Engineer: The target is an NAD(P)-binding domain-containing protein from Helicobacter pylori, possibly just one domain of it, and the binder is a nanobody. Each chain is numbered sequentially.

Target: MEILQFIGYGNMAQAILEGAHEILSKRFILEVTGRNPEKIAPFLQEKNIQAQIVPYKDAIDIHQKFVFLLFKPYNLKDFNYQGQAKSVLSALAGVGFEALSNAINSLHYLKCMPNIASKFAL

Starting nanobody: EVQLVESGGGLVQAGESLRLSCAASGSLSSNYNAGWYRQPPGKQREGVAAINSDDYPRYAESVKGRFAISKANAKNTVYLQMNSLRPEDTAVYYCKVFDRGRAYWGQGTQVTVSS

The predicted pose of the binder on its target:
């Protein structure tokens, strides 16, 4: 089963997980990471969401994952990434292909709309 | 500093083949990733093929079965064999290397496929 990695655990990530985790878990193993990803643990437990909290030390491992960017756009360069993603799905306003492709290695870069179910139903 | 130089582009007829080469100068780790991207006229740059440090290739659906990416690590060179070319493959083709958290891009080579 493929990995869908959420980088970010704020309001947007929580809204997407709450609304779509049942559909997404049929196709993906869900990971949540970021600077302090343990902060999402009470939310996951309360909503009975099966997602793994995966901290990182020096670089976020994106290798062979579907990577969902859900942090604030100005934080794009605050993380180090290692490996090559299958796809990067970006919800980052005002961040285009050049900025994404220079920061994060992937074959595909997709702009993601809030309706996450339609993206993954494809 | 790593510099990438693409070669092998040109004008060809539909159905013909081209082989793009991307030679890297400078120091690359043993774990670099590479890829080919293209920018069709009036469109955004898009991924075509990628090859990771384990030599596992991936392709955009539109080129699968027609294009082949490979690396010659001893020469720090990345190739794209393009077979059965179509007019919609017309684009500027860019080599990319991603190594130790940093992307390096070539200047691009034009591929034009006439019908």
């Amino acid at each position: 089963m493929e990995i869908l990695q959420f980088i970010g655990y704020g309001n947007m990530a929580q809204a997407i997980l709450e609304g779509a985790h049942e559909i997404l878990s049929k196709r993906f193993i869900l990971e949540v990471t970021g600077r302090n990803p343990e902060k999402i643990a009470p939310f996951l437990q309360e909503k009975n969401i099966q997602a793994q909290i995966v901290p990182y030390k020096d670089a976020i491992d994106i290798h062979q994952k579907f990577v969902f960017l859900l942090f604030k756009p100005y934080n794009l360069k605050d993380f180090n990434y290692q490996g090559q993603a299958k796809s990067v799905l970006s919800a980052l306003a005002g961040v285009g292909f050049e900025a994404l492709s220079n920061a994060i290695n992937s074959l595909h870069y997709l702009k993601c709309m809030p309706n996450i179910a339609s993206k993954f139903a494809l | 500093e790593v510099q990438l130089v693409e070669s092998g582009g040109g004008l060809v007829q539909a159905g013909e083949s081209l082989r793009l080469s991307c030679a890297a100068s400078g120091s690359l780790s043993s774990n670099y990733n590479a890829g080919w991207y293209r920018q069709p006229p009036g469109k955004q740059r898009e991924g075509v093929a990628a090859i990771n440090s384990d030599d596992y290739p991936r392709y955009a659906e539109s080129v699968k079965g027609r294009f082949a990416i490979s690396k010659a690590n001893a020469k720090n060179t990345v190739y794209l064999q393009m077979n059965s070319l179509r007019p919609e493959d017309t684009a500027v083709y860019y080599c990319k290397v991603f190594d130790r958290g940093r992307a390096y891009w070539g200047q691009g080579t034009q591929v034009t496929v006439s019908s």

Where is the site?

Analyst: It spans the target's loop residues His63, Gln64 and Gly83 to Lys86, and a stretch running from helical Phe97 and Ser101 to Ala103, through a loop at Ile104 to Leu107, into a strand at His108 and Tyr109. Every structure and binding effect here is a computed prediction, not a measurement.

Engineer: The first design is Asn33Gln/Arg58Tyr. What do those binder residues touch?

Analyst: Asn33, in CDR1, grazes the target's Gly83, Gln84 and Asn105. Arg58, in CDR2, lies against Gln84 and Lys86 and hydrogen-bonds to Gln84 and the Ala85 backbone. The predicted effect is negative, with no reliable pose. Losing arginine's bonds may matter, but the two substitutions cannot be separated.

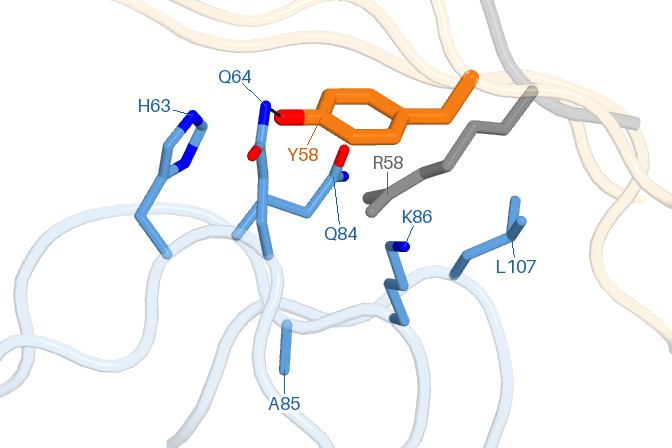
Arg58Tyr near the target's Gln84, Ala85 and Lys86, with the old side chain gray, the new one orange and target residues blue. Each close-up shows one of several predicted models, with close polar atoms joined by dashes; only those that persist from model to model count as bonds in the text.

Engineer: What about Ala34His/Asp54Gln?

Analyst: Ala34 in CDR1 only brushes the target's Gln84, as Asp54 in CDR2 does His63. The pair is predicted to weaken binding, and the placement becomes uncertain. Such faint contacts do not explain the loss.

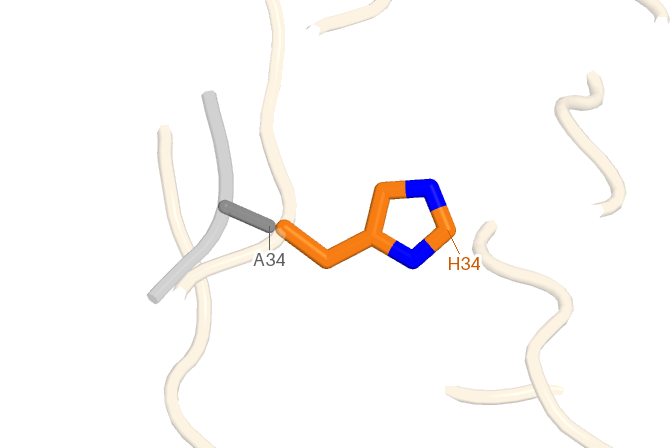
Ala34His, with no target residue close enough to be drawn.

Engineer: And Arg58Trp/Phe98Met?

Analyst: Arg58 has its bonds to the target's Gln84 and Ala85, while Phe98 in CDR3 rests on the target's Ala103, Ile104 and Asn105. Predicted affinity decreases, and no dependable pose emerges. Tryptophan may be too bulky, or flexible methionine a poor replacement for a flat ring.

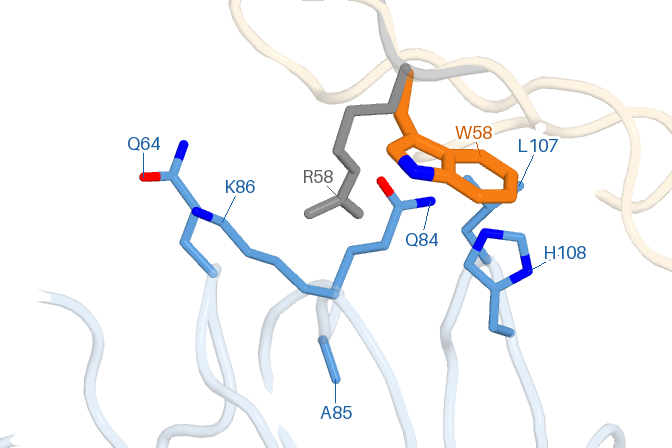
Arg58Trp laid onto the parent's pose, near the target's Gln84, Ala85 and Lys86.

Engineer: What does Asn52Asp do?

Analyst: Asn52, in CDR2, leans against the target's His63. This design is expected to be a stronger binder and becomes the parent. Aspartate keeps that contact and adds a hydrogen bond to His63, probably because a carboxylate of nearly the same shape is a better acceptor for the histidine.

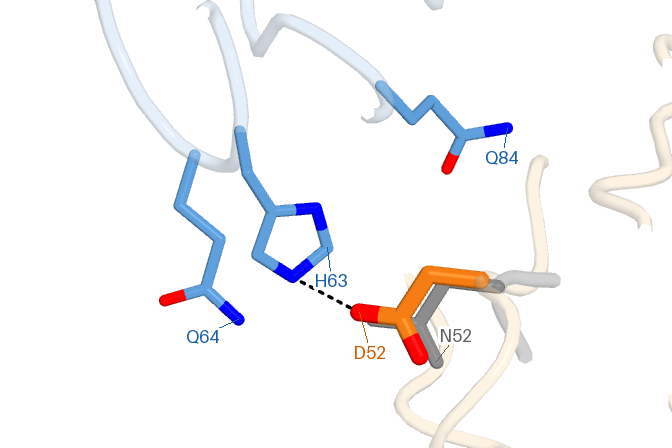
Asn52Asp beside the target's His63, Gln64 and Gln84.

Engineer: How does Arg58Gln fare?

Analyst: In this parent, Arg58 presses against the target's Lys86, putting like charges close together. The substitution is predicted to strengthen binding and is carried forward. Glutamine still touches Lys86, so the likely benefit is relief of repulsion without loss of contact.

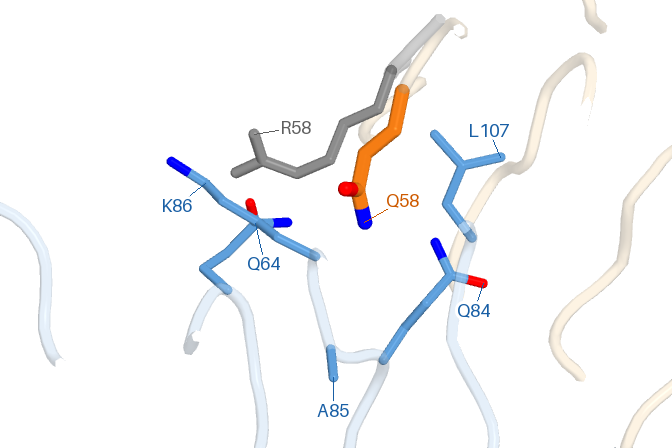
Arg58Gln near the target's Gln84, Ala85 and Lys86.

Engineer: What happens with Asn33Arg?

Analyst: Asn33 still just skims the target's Gly83, Gln84 and Asn105. Predicted affinity decreases sharply, leaving no trustworthy pose. A long, charged side chain may be hard to accommodate between those loops.

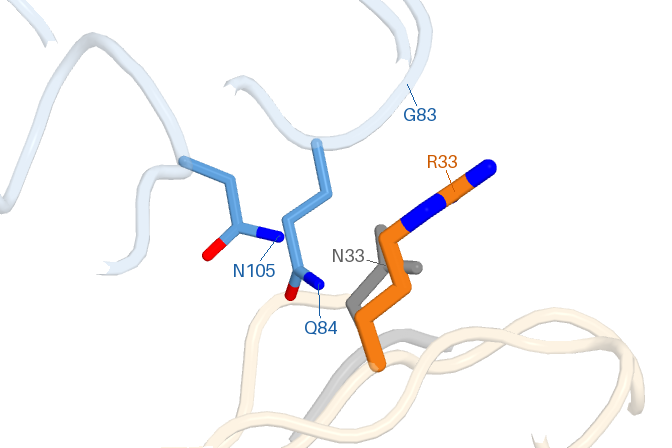
Asn33Arg with the target's Gly83, Gln84 and Asn105.

Engineer: And Lys96Ile?

Analyst: Lys96, in CDR3, hydrogen-bonds to the target's Ser101 backbone and to Tyr109. The predicted effect is strongly negative, and the binder has no settled position. Isoleucine is shorter and its side chain cannot donate hydrogen bonds, which probably removes an anchor.

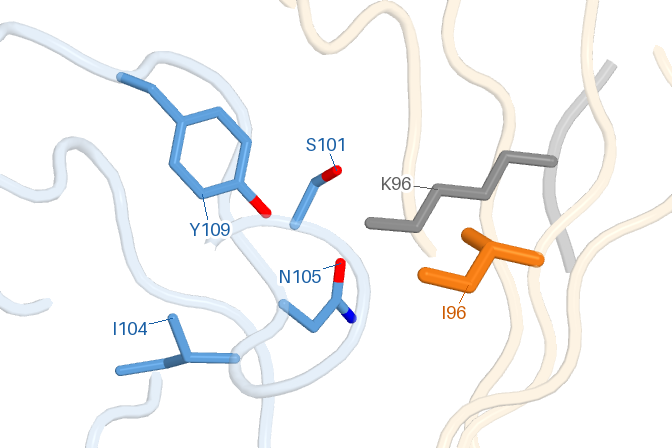
Lys96Ile near the target's Ser101, Asn105 and Tyr109.

Engineer: What about Phe98Ala?

Analyst: The Phe98 ring covers the target's Ala103, Ile104 and Asn105. The substitution is expected to reduce affinity. Alanine reaches only Asn105, and the binder's Ala103 also loses contact with the target's Asn102. The ring seems both to fill space and to steady its own loop.

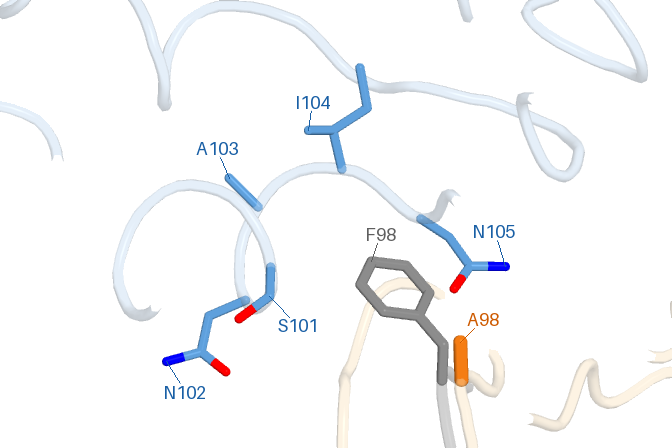
Phe98Ala beside the target's Ala103, Ile104 and Asn105.

Engineer: How about Lys96His/Gly101Ser?

Analyst: Lys96 bonds to the target's Ser101 and Tyr109, and the binder's Gly101, also in CDR3, grazes Asn102. This is expected to be a much weaker binder. His96 only brushes the target's Ser101 and Asn105, and the new serine makes no lasting contact, although the binder's Gln58 gains a bond to Gln84. Histidine probably lacks lysine's reach, but replacing a flexible glycine could also contribute.

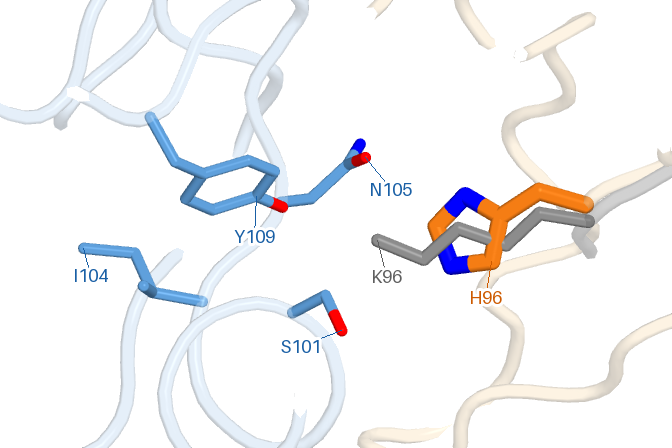
Lys96His near the target's Ser101, Asn105 and Tyr109.

Engineer: What does Ala103Gln do on the binder?

Analyst: That CDR3 alanine sits against the target's Asn102. The change is predicted to weaken binding greatly, with no convincing pose. Glutamine could in principle pair with asparagine, but there may be room for little more than a methyl group.

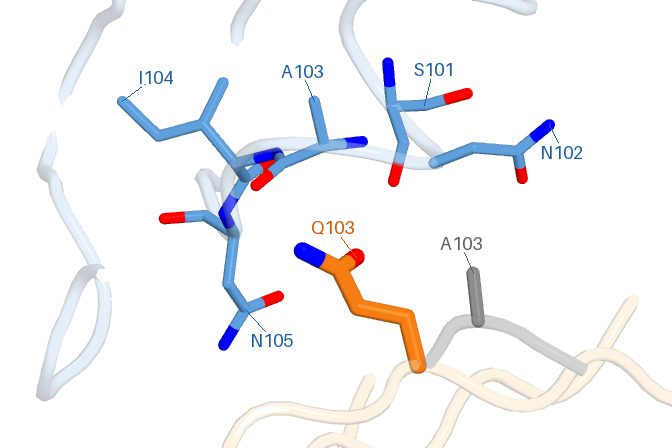
The binder's Ala103Gln near the target's Ser101, Asn102 and Ala103.

Engineer: And Ala103Tyr?

Analyst: It replaces the same small contact with the target's Asn102. Predicted affinity decreases steeply, and the pose is again unresolved. An aromatic ring fares no better than an amide, which points toward crowding.

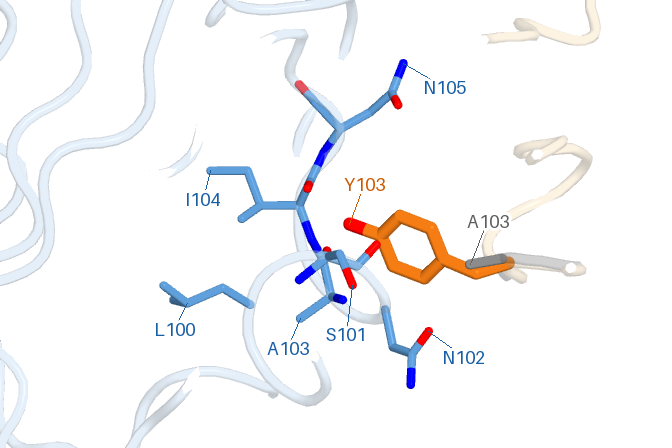
The binder's Ala103Tyr laid onto the parent's pose, near the target's Leu100, Ser101 and Asn102.

Engineer: What about Asn33Leu?

Analyst: Asn33 has only its light contact with the target's Gly83, Gln84 and Asn105. Predicted affinity is essentially unchanged, so the parent stays. Leucine fits more snugly against those residues, but greasy packing on a polar patch apparently earns little.

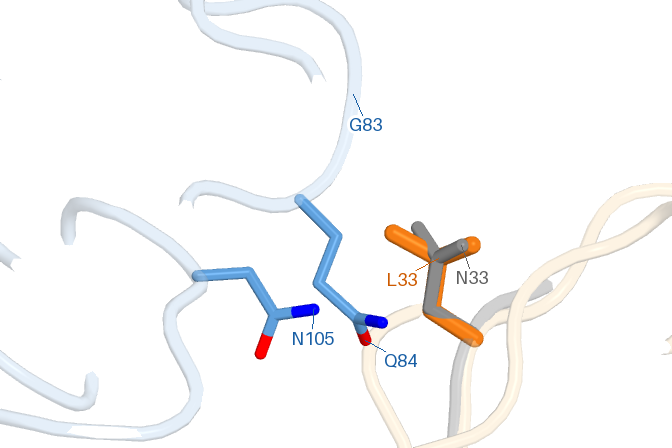
Asn33Leu with the target's Gly83, Gln84 and Asn105.

Engineer: And Phe98Pro?

Analyst: This replaces the ring lying across the target's Ala103 to Asn105. It is expected to reduce affinity severely, and no credible pose remains. Proline gives up the broad surface and restricts the backbone, so distortion of CDR3 may explain why it does worse than alanine.

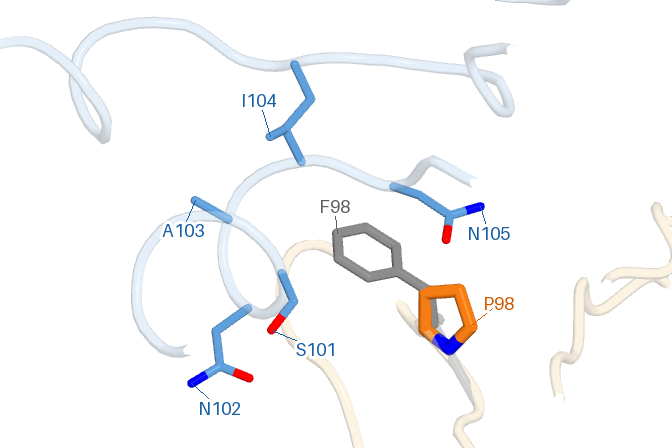
Phe98Pro beside the target's Ala103, Ile104 and Asn105.

Engineer: How does Asn33Gln/Tyr56Thr fare?

Analyst: Asn33 skims the target's Gly83, Gln84 and Asn105, while Tyr56 in CDR2 has no persistent contact. The pair is expected to enhance affinity, making this the new parent. Gln33 hydrogen-bonds to the Gly83 backbone and Asn105, and Thr56 grazes Gln64. The binder's Ala34 backbone now bonds to Gln84, and Gln58 to the backbones of Gln84 and Ala85, though Asp52 packs less against His63.

Glutamine's extra carbon plausibly lets its amide bridge the two target loops, but neither substitution is seen alone. Gln33 also appears in the first design, so its value may depend on its neighbors.

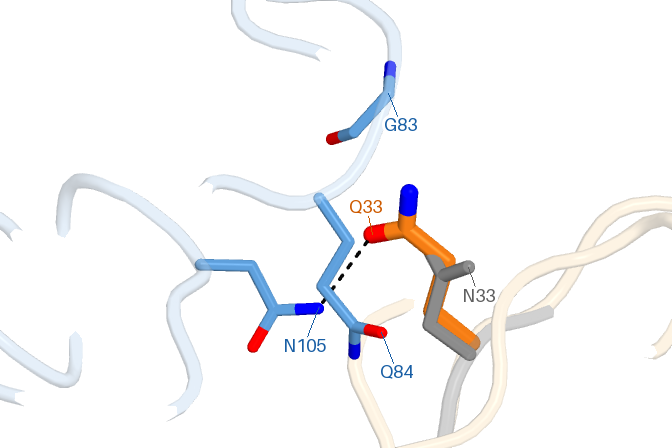
Asn33Gln with the target's Gly83, Gln84 and Asn105.

Engineer: What happens with Ala103Leu?

Analyst: The binder's alanine still rests on the target's Asn102. The predicted effect is strongly negative, without a reliable pose. Polar, aromatic and aliphatic replacements now behave alike, so size is the likeliest problem.

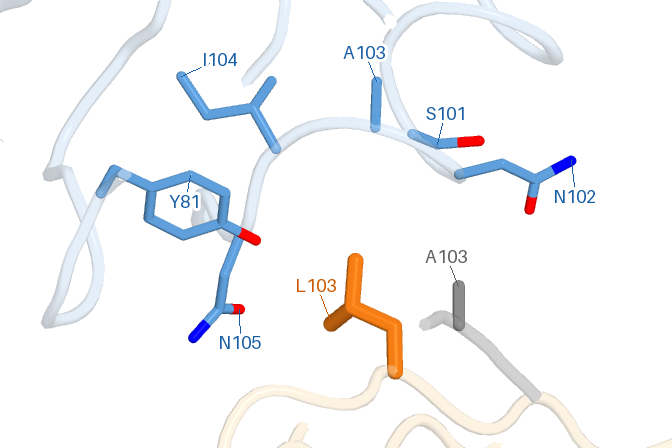
The binder's Ala103Leu near the target's Ser101, Asn102 and Ala103.

Engineer: What about Lys96Val/Phe98Tyr?

Analyst: In this parent, Lys96 bonds to the target's Ser101 backbone, Asn105 and Tyr109, and Phe98 lies over Ala103 to Asn105. This is expected to be a far weaker binder, and its placement is uncertain. Valine cannot make lysine's bonds, which fits the isoleucine result, though this pair alone cannot clear the tyrosine.

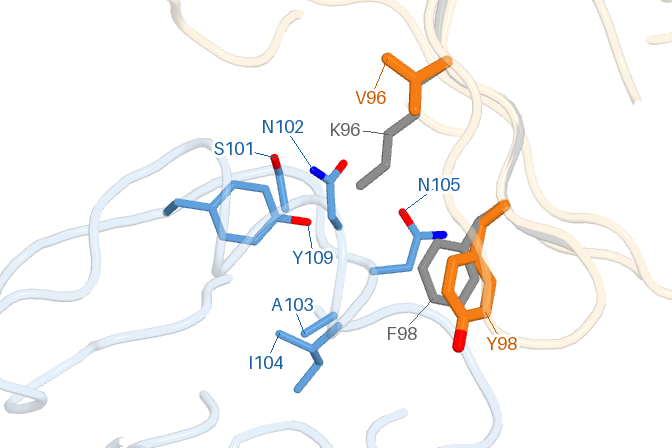
Lys96Val/Phe98Tyr laid onto the parent's pose, near the target's Ser101 to Asn105 and Tyr109.

Engineer: And Phe98Tyr by itself?

Analyst: It adds a hydroxyl to the ring resting on the target's Ala103, Ile104 and Asn105. The predicted effect is about neutral, and the parent is kept. Tyrosine stays against Asn105 and bonds to the target's Ala103 backbone, apparently trading some packing for a hydrogen bond. That points to Lys96Val as the main cause of the previous loss.

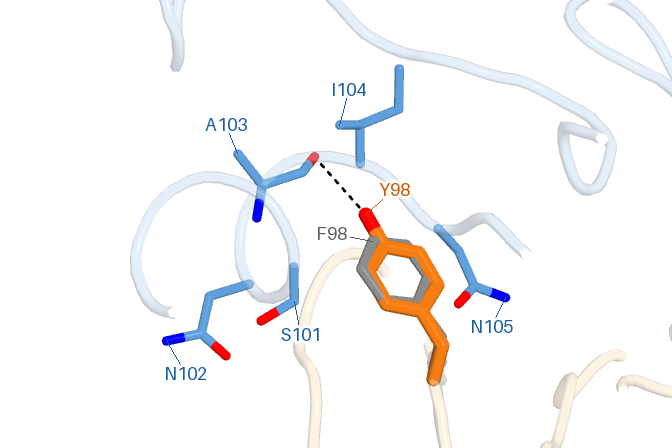
Phe98Tyr beside the target's Ala103, Ile104 and Asn105.

Engineer: Which design is best overall?

Analyst: The one carrying Asn33Gln/Asn52Asp/Tyr56Thr/Arg58Gln. It is expected to be a much stronger binder than the start, and its interface is modelled with confidence.

Its sequence is: EVQLVESGGGLVQAGESLRLSCAASGSLSSNYQAGWYRQPPGKQREGVAAIDSDDTPQYAESVKGRFAISKANAKNTVYLQMNSLRPEDTAVYYCKVFDRGRAYWGQGTQVTVSS

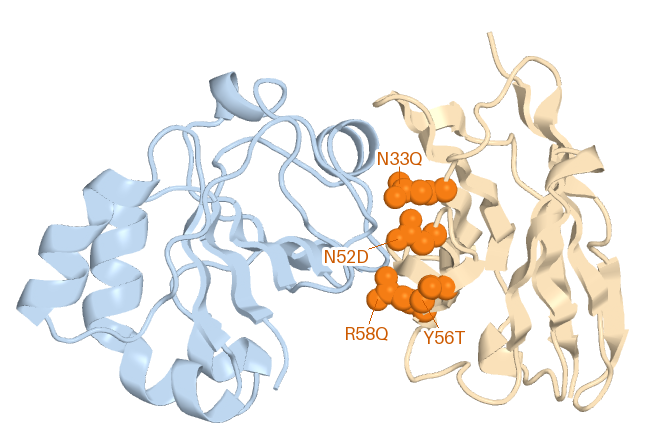
The whole final complex, with the target pale blue, the binder pale orange and side chains that differ from the start as orange spheres.

Engineer: So what does this target want from a binder?

Analyst: Along the target's His63 and Gly83 to Lys86 loops, the predictions favor medium-sized polar side chains. The binder's Asp52 bonds to His63 and the Gln84 backbone, neutral Gln58 bonds to the backbone next to Lys86, and Gln33, introduced with Thr56, links Gly83 to Asn105. The backbones of the binder's Ala34 and Ile51 also bond to Gln84.

In CDR3, they favor Lys96 as a long hydrogen-bond donor to the target's Ser101, Asn105 and Tyr109, an aromatic ring at 98, and a small alanine at 103 against Asn102. Other binder contacts are never varied: Tyr37 bonds to the Ser106 backbone, Ala50 touches Gln84 and Leu107, Arg45 and Trp105 rest on Phe97, and Trp105 bonds to Asn102.

The predictions disfavor positive charge at binder positions 33 and 58, shorter side chains at 96, alanine or proline at 98, and added bulk at 103. Aromatic residues at 58 also look unpromising, though they appear only alongside other substitutions.